User: The target is the molybdopterin synthase sulfur carrier subunit from Halioglobus japonicus.

Target sequence: MIKVLFFGRVRESLDCAEQAVPFTSGLDLDALQQALIEEGGPSWGDVLTEENMIRAINHEVVDGNPELAEGDEVAFFPPVTGG

Starting antibody Fv, each chain numbered sequentially: VH: EVQLVESGGGLIQPGGSLRLSCVVSGFTIDGEDLSWIRQAPGKGLEWVSVILSERLKFYADSVKGRFTISRDSSQNTLYLQMNSLRAEDTAVYYCARDESYGYAWGQGTLVTVSS VL: DIQMTQSPSPLSASVGDRVTITCQASQDIHYYLNWYQQKPGKAPKLLIHDASKLQAGVPSRFSGSGSGTDFTFTISSLQPEDIATYYCQQDYELDFTFGGGTKVEIK

Predicted starting complex, target first:
Amino acid sequence: MIKVLFFGRVRESLDCAEQAVPFTSGLDLDALQQALIEEGGPSWGDVLTEENMIRAINHEVVDGNPELAEGDEVAFFPPVTGG
Amino acid sequence: EVQLVESGGGLIQPGGSLRLSCVVSGFTIDGEDLSWIRQAPGKGLEWVSVILSERLKFYADSVKGRFTISRDSSQNTLYLQMNSLRAEDTAVYYCARDESYGYAWGQGTLVTVSS
Amino acid sequence: DIQMTQSPSPLSASVGDRVTITCQASQDIHYYLNWYQQKPGKAPKLLIHDASKLQAGVPSRFSGSGSGTDFTFTISSLQPEDIATYYCQQDYELDFTFGGGTKVEIK
Repeated sequence: MIKVLFFGRVRESLDCAEQAVPFTSGLDLDALQQALIEEGGPSWGDVLTEENMIRAINHEVVDGNPELAEGDEVAFFPPVTGG
Repeated sequence: EVQLVESGGGLIQPGGSLRLSCVVSGFTIDGEDLSWIRQAPGKGLEWVSVILSERLKFYADSVKGRFTISRDSSQNTLYLQMNSLRAEDTAVYYCARDESYGYAWGQGTLVTVSS
Repeated sequence: DIQMTQSPSPLSASVGDRVTITCQASQDIHYYLNWYQQKPGKAPKLLIHDASKLQAGVPSRFSGSGSGTDFTFTISSLQPEDIATYYCQQDYELDFTFGGGTKVEIK
């Protein structure tokens, strides 16, 4: 299972703080995000495909599309551009 | 019935340290984005810091390197450790939690930094 | 960060007047804008989220409009209990920012 967390306006717009996604071998971050959109429907697609969405795996921000491991924690949140 | 209660404010000299606490009830603080916001007397609201997890913490430029946000899930408490305090840090400090339609706020705790 | 420019500040009006406050963002924030009311000695209270959506229990005399960079908050008929400072707040970024505030007084 992959634990998925949502923060800021992502959490507000989805009205969802947390969701679980089954892990399958070879699952990557883009495929996880697509699975969330398929389960959540069009409104989740609108939110999760917004430009500049920040993605993190196991408490680290990531830029690419890494493969996931069983038990990983993934987060989606708005950018932080400064003080 | 969500409640956030700040404490730990007081009068301190420049260069001093204080730790603010925010005890929350009505939810568990794990998996929540929790923020500190401050308001100088007679002035507007300024975002200070947010914690998403133990390793995902963000700070305003004005406090980076001096302030540390943390939380203790067993006590359902958010903290702000403030070091190297300056006169311009004088403010009411609020803790706030992101909700589905905006933020829930505490009542605030006053920090006065004066010689 | 995203700068929020709010006007007017301050504002004096009579009971029953229509009050309009504007807020301008330094970049496109879509509809991710909130309006707060703050009374002296109290924490801010959320009135409007997503530019125009009224919070439950908030009187219908309050309204909001706009998108992108230009936003408007309106009190259709000012009441004595509406004496407060009003803030816009962008919710587009995680490090959200506020307008400078508009203190509304009754004269």

Model: Every structure and binding effect discussed here is computed rather than measured.

User: Is binding gained or reduced with heavy-chain p.Glu32Asn, p.Leu52Thr and p.Tyr101Lys?

Model: Greatly reduced, the predictions say. Glu32 forms a salt bridge with target Arg11, Leu52 rests against target Phe7 and Phe77, and Tyr101 grazes target Glu12. The variant has no reliable placement; losing both a charge pair and hydrophobic bulk may explain that.

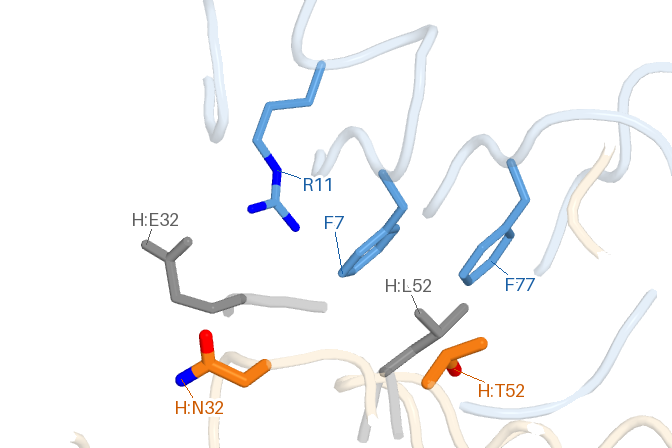
Heavy-chain p.Leu52Thr and p.Glu32Asn with target Phe7, Arg11 and Phe77, showing old side chains in gray, new ones in orange and target residues in blue. Here and below, any dashes link polar atoms that lie close in one sampled model; a bond that most other predictions lack is treated as absent in the text.

User: Do heavy-chain p.Glu32Gln and p.Ser100Asn with light-chain p.Tyr32Asn and p.Asp95Lys bring about stronger binding?

Model: No, predicted binding weakens. Neutral Gln32 loses the Arg11 salt bridge. The other three give up hydrogen bonds, respectively to target Asp15, Glu50 and the Gly82 backbone, keeping only glancing contacts. Any of these losses could matter.

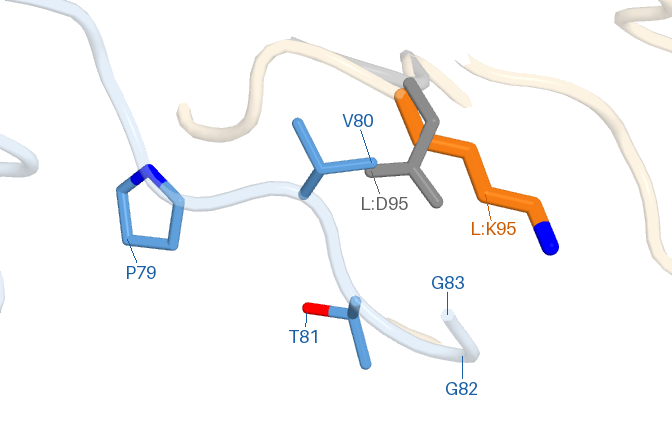
Light-chain p.Asp95Lys with target Pro79 through Gly83.

User: Suppose heavy-chain p.Phe58Pro, p.Tyr101Ile and p.Tyr103Phe were introduced. What would happen?

Model: Binding would probably weaken sharply, and no dependable complex emerges. Both tyrosines only brush target Glu12, whereas Phe58 lies against target Phe77 and Val80. Proline removes that ring and constrains the backbone, making it the main suspect.

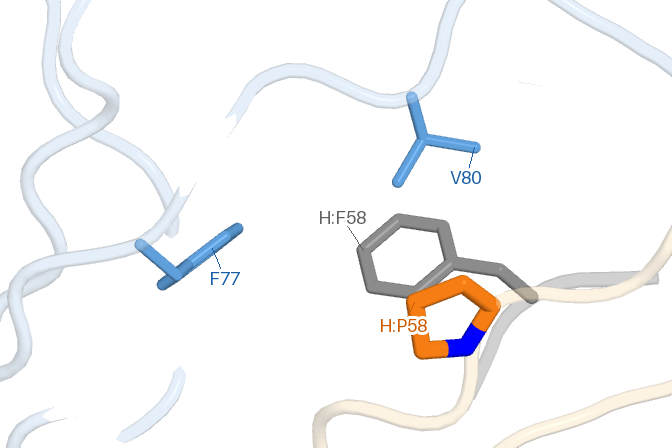
Heavy-chain p.Phe58Pro, overlaid on the working design's pose, with target Phe77 and Val80.

User: How does binding shift, if at all, with heavy-chain p.Ser100Pro?

Model: It shifts far downward in the model. Serine's hydrogen bond to target Asp15 gives way to a faint contact with target Gly82. The binder repositions, and heavy-chain Ser53 stops nestling against target His59. Proline may fit poorly in this version of the loop.

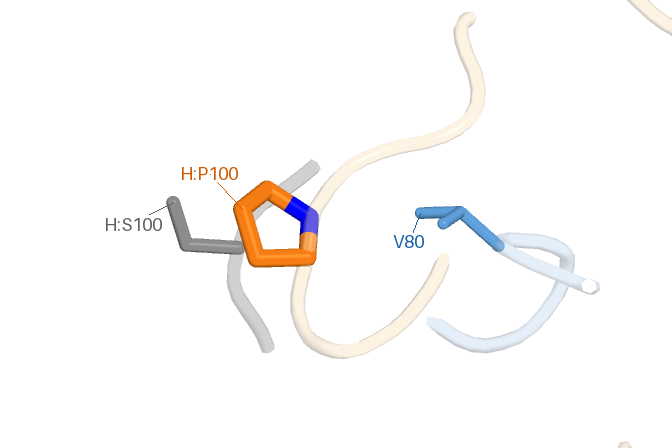
Heavy-chain p.Ser100Pro with target Val80, the old binder overlaid on the new pose.

User: Are heavy-chain p.Glu32Arg, p.Leu52Tyr and p.Asp98Gly together enhancing, neutral or detrimental?

Model: Detrimental to predicted affinity. Arg32 puts a positive charge beside target Arg11, plausibly turning attraction into repulsion. Tyr52 keeps leucine's contacts with both target phenylalanines, while Gly98 removes an acid that pressed against target Glu12.

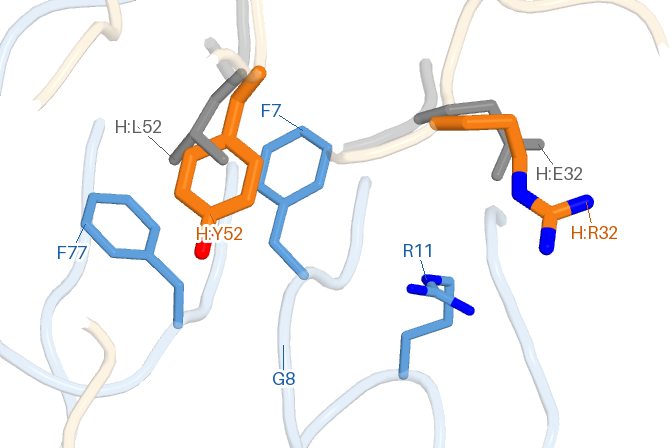
Heavy-chain p.Leu52Tyr and p.Glu32Arg with target Phe7, Gly8, Arg11 and Phe77.

User: Is light-chain p.Tyr92His likely to make the binder stickier?

Model: No, it is predicted to be much less sticky. Tyr92 lies along target Arg9 and hydrogen-bonds to it through its own backbone. With histidine the binder finds no convincing position. Histidine could make the same backbone bond, so the contacts don't fully explain this.

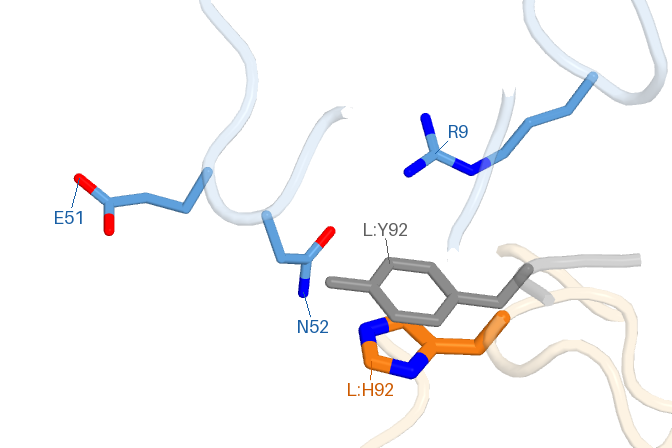
Light-chain p.Tyr92His, overlaid on the working design's pose, with target Arg9, Glu51 and Asn52.

User: Is binding gained or reduced with heavy-chain p.Gly31Ala and p.Leu52Met plus light-chain p.Tyr32Ser and p.Asp91Ala?

Model: Heavily reduced, by prediction, with no trustworthy complex. Gly31 skims target Phe7 and Arg11, and Asp91 sits near target Glu12. Replacing Leu52 on the target's phenylalanines and stripping Tyr32's ring from target Arg9 are both possible causes.

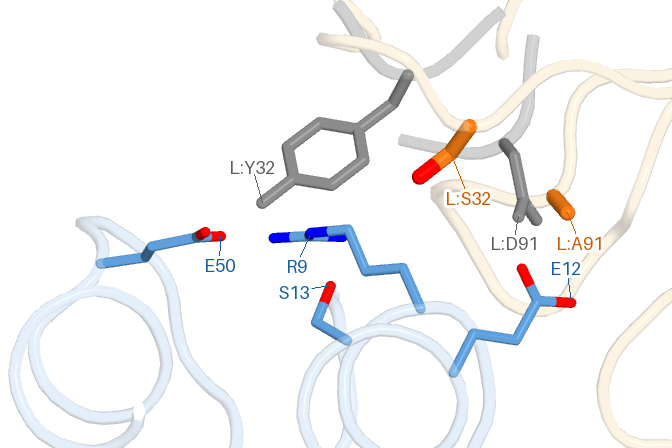
Light-chain p.Tyr32Ser and p.Asp91Ala with target Arg9, Glu12, Ser13 and Glu50.

User: Does heavy-chain p.Leu56Met bring about stronger binding?

Model: No, computed binding is far weaker. Leu56, in CDR-H2, fits against target His59 and Phe77, but the methionine variant cannot be placed with confidence. Both are hydrophobic, so leucine's compact, branched shape may be what counts.

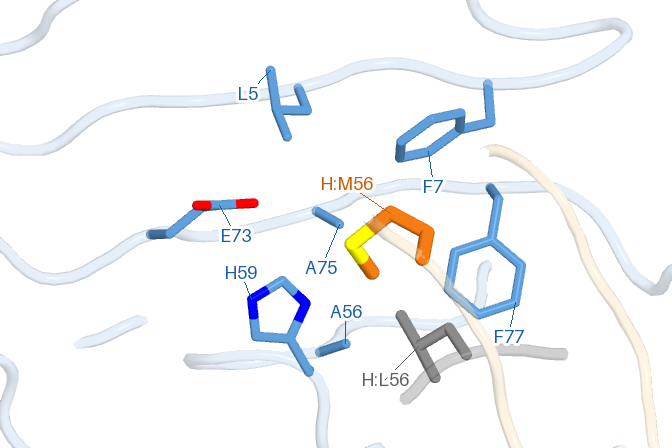
Heavy-chain p.Leu56Met with target Phe7, Ala56, His59 and Phe77.

User: Suppose we introduce heavy-chain p.Asp33Phe and p.Gly102His with light-chain p.Asp95Trp?

Model: Binding would probably weaken. Phe33 touches target Phe7 and Phe77 but forfeits aspartate's Arg11 salt bridge and hydrogen bond to the Gly8 backbone. Trp95 spreads over target Val80 through Gly83 without the Gly82 hydrogen bond, and position 102 stays uninvolved. Heavy-chain Leu52 and Phe58 also lose Phe77. Added bulk and a new salt bridge from heavy-chain Arg55 to target Glu60 apparently cannot compensate.

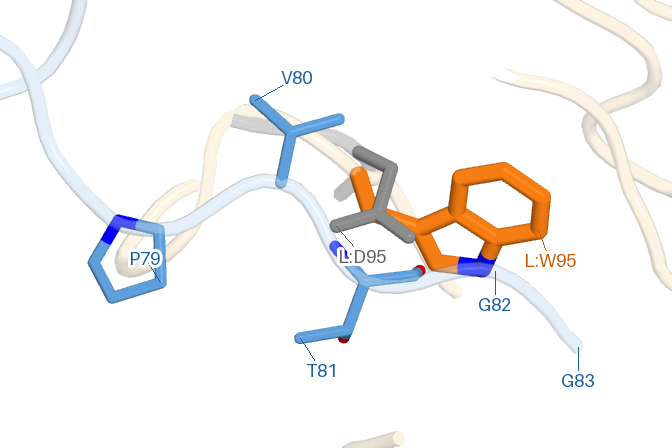
Light-chain p.Asp95Trp with target Pro79 through Gly83.

User: How does binding shift with light-chain p.Tyr32Ile, p.Asp91Asn and p.Leu94Val?

Model: Steeply downward, as modelled, leaving no credible arrangement. Asn91 removes a charge near target Glu12, but Ile32 takes the ring away from target Arg9, and Val94 shortens a side chain that covers target Pro78 and Val80. Their effects cannot be separated.

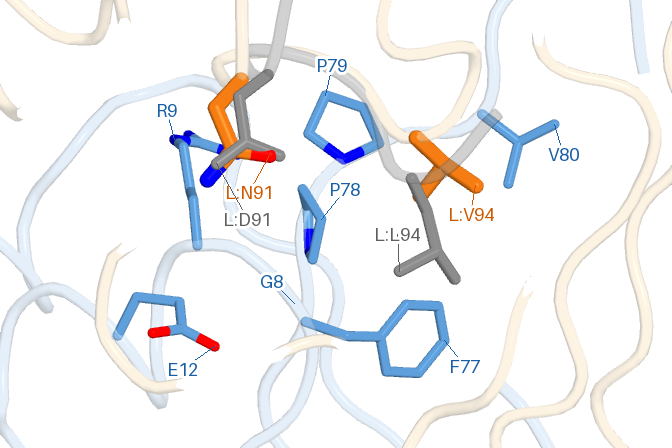
Light-chain p.Leu94Val and p.Asp91Asn with target Arg9, Glu12, Pro78 and Val80.

User: How would you classify heavy-chain p.Phe58Tyr and p.Tyr103Leu with light-chain p.Tyr92Glu and p.Leu94Phe?

Model: Roughly neutral for predicted affinity, so the working design stays. Tyr58 preserves phenylalanine's contacts, and Leu103 drops a marginal one. Glu92 keeps the backbone bond to target Arg9 without lying along it, while Phe94 additionally reaches target Phe7, Gly8 and Phe77. Heavy-chain Arg55 pairs with target Glu60, and light-chain Asp91 gains a backbone bond to Arg9. Gains and losses may cancel.

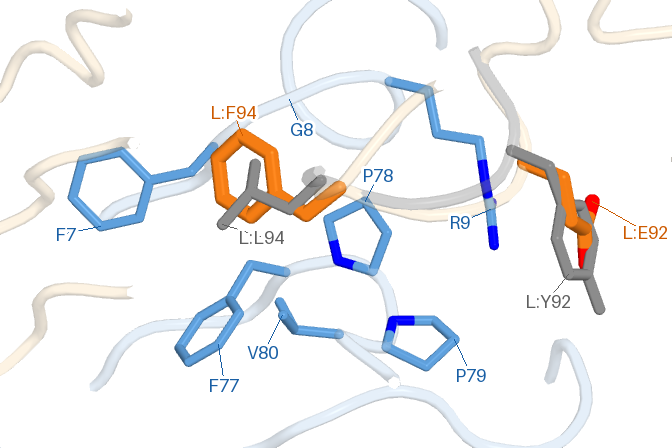
Light-chain p.Leu94Phe and p.Tyr92Glu with target Phe7, Arg9, Phe77 and Val80.

User: Is light-chain p.Asp91His likely to make the binder stickier?

Model: Yes, it is predicted to be stickier, and this becomes the working design. Aspartate sits close to the similarly charged target Glu12; histidine only brushes Glu12 and Arg9. Relief of repulsion is a plausible reason. Alanine and asparagine also remove the charge, but other edits in those candidates may mask any benefit.

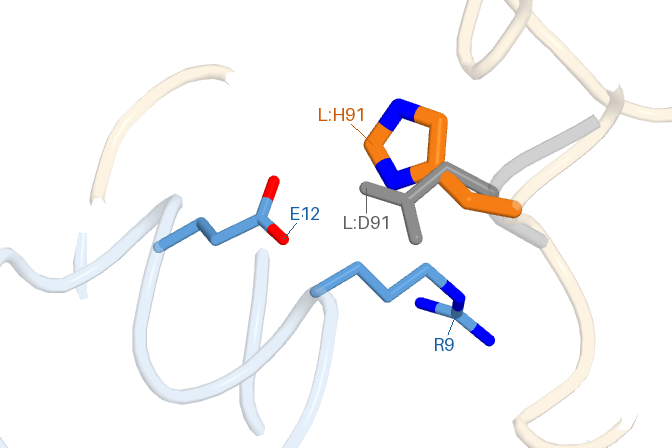
Light-chain p.Asp91His with target Arg9 and Glu12.

User: Is binding gained or reduced with heavy-chain p.Asp33Ile and p.Leu56Val plus light-chain p.Leu94Asn and p.Asp95Asn?

Model: Greatly reduced in the prediction, which settles on no clear complex. Ile33 cannot make aspartate's polar bonds to target Gly8 and Arg11, and Val56 offers less to target His59 and Phe77. Both asparagines alter residues that hold target Val80. The damage may be cumulative.

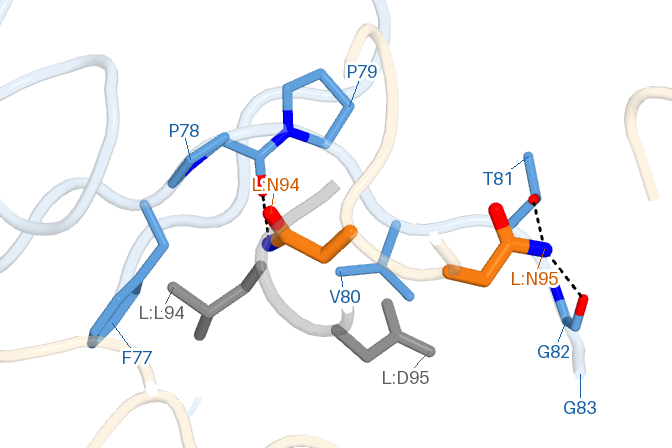
Light-chain p.Leu94Asn and p.Asp95Asn with target Phe77 through Gly83.

User: Do heavy-chain p.Asp33Glu and p.Lys57Thr with light-chain p.Tyr32Phe bring about stronger binding?

Model: Yes, stronger binding is predicted, and all three join the working design. Glu33 keeps the bond to target Gly8 but loses Phe7 and Arg11. Phe32 stays on target Arg9 while releasing Glu50, and position 57 has no lasting contact either way. The gain may arise elsewhere: heavy-chain Leu56 reaches target Ala56, and heavy-chain Arg97 and Asp98 no longer crowd the like-charged target Arg11 and Glu12, respectively.

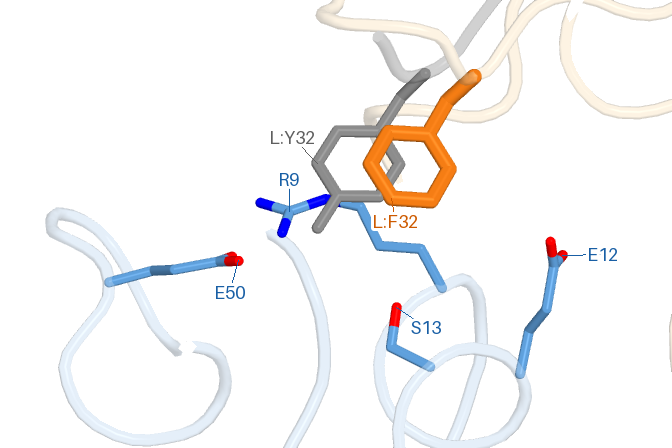
Light-chain p.Tyr32Phe with target Arg9, Glu12, Ser13 and Glu50.

User: Suppose light-chain p.Leu94Ile were introduced. What then?

Model: Binding would probably weaken. Isoleucine retains the contacts with target Pro78 and Val80 and the backbone bond to Pro79, and adds Phe7 and Phe77. However, light-chain Asp1 slips off target Gly82. The contacts don't clearly explain the decline, but touching more residues is evidently no guarantee.

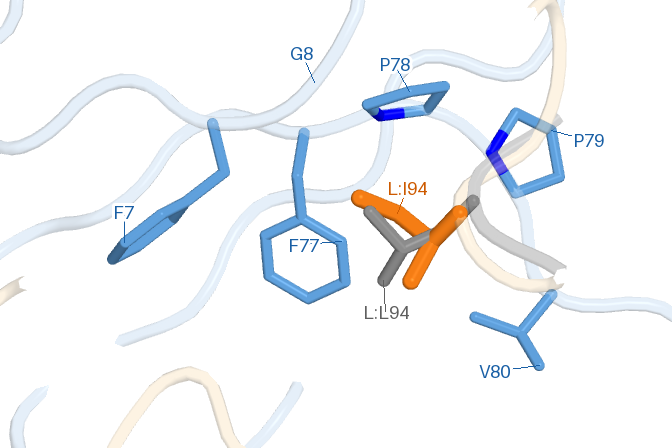
Light-chain p.Leu94Ile with target Phe7, Phe77, Pro78, Pro79 and Val80.

User: How does binding shift with heavy-chain p.Ser53Thr, p.Ser100Pro and p.Tyr101Asp plus light-chain p.Phe96Leu?

Model: Predicted binding shifts upward, and all four are kept. Thr53 retains the hydrogen bond to target His59 and, with its extra methyl, also reaches Phe7. Asp101 gives up tyrosine's contact with target Glu12, Pro100 just grazes it, and position 96 remains uninvolved. Light-chain His49 and Asp1 gain hydrogen bonds to target Glu12 and Thr81, respectively. Proline may be tolerated now because Ser100 has already lost its Asp15 bond. No single edit can be credited.

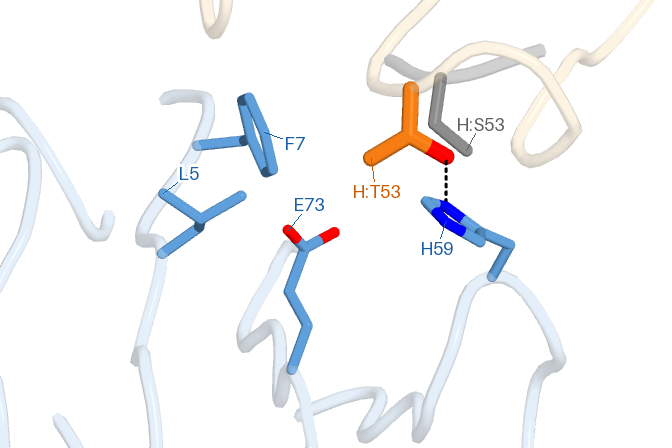
Heavy-chain p.Ser53Thr with target Leu5, Phe7, His59 and Glu73.

User: Which design is best overall, and what does this target want?

Model: That last candidate, predicted to bind far better than the start through a confidently modelled interface. It carries heavy-chain p.Asp33Glu, p.Ser53Thr, p.Lys57Thr, p.Ser100Pro and p.Tyr101Asp, with light-chain p.Tyr32Phe, p.Asp91His and p.Phe96Leu.

Final sequence: VH: EVQLVESGGGLIQPGGSLRLSCVVSGFTIDGEELSWIRQAPGKGLEWVSVILTERLTFYADSVKGRFTISRDSSQNTLYLQMNSLRAEDTAVYYCARDEPDGYAWGQGTLVTVSS VL: DIQMTQSPSPLSASVGDRVTITCQASQDIHYFLNWYQQKPGKAPKLLIHDASKLQAGVPSRFSGSGSGTDFTFTISSLQPEDIATYYCQQHYELDLTFGGGTKVEIK

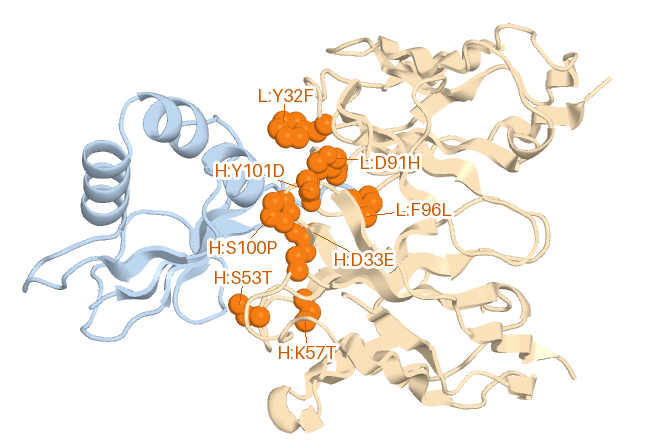
The final complex, with the target pale blue, the binder pale orange and side chains that differ from the start as orange spheres.

On the heavy chain, the predictions favor leucines at 52 and 56 and an aromatic ring at 58, covering the target's patch around Phe7 and Phe77. They also favor a small hydroxyl side chain at 53 for target His59, and acids at 32 and 33 for target Arg11 and the Gly8 backbone.

On the light chain, they favor Phe32 and Tyr92 against target Arg9, histidine at 91 near target Glu12, and Glu93, Leu94 and Asp95 along the target's tail from Pro78 to Gly82.

They generally disfavor like charges beside target Arg11 or Glu12, and trading polar anchors for bulk. Even conservative swaps call for caution: methionine at heavy-chain 56, histidine at light-chain 92 and isoleucine at light-chain 94 each lower predicted binding on their own.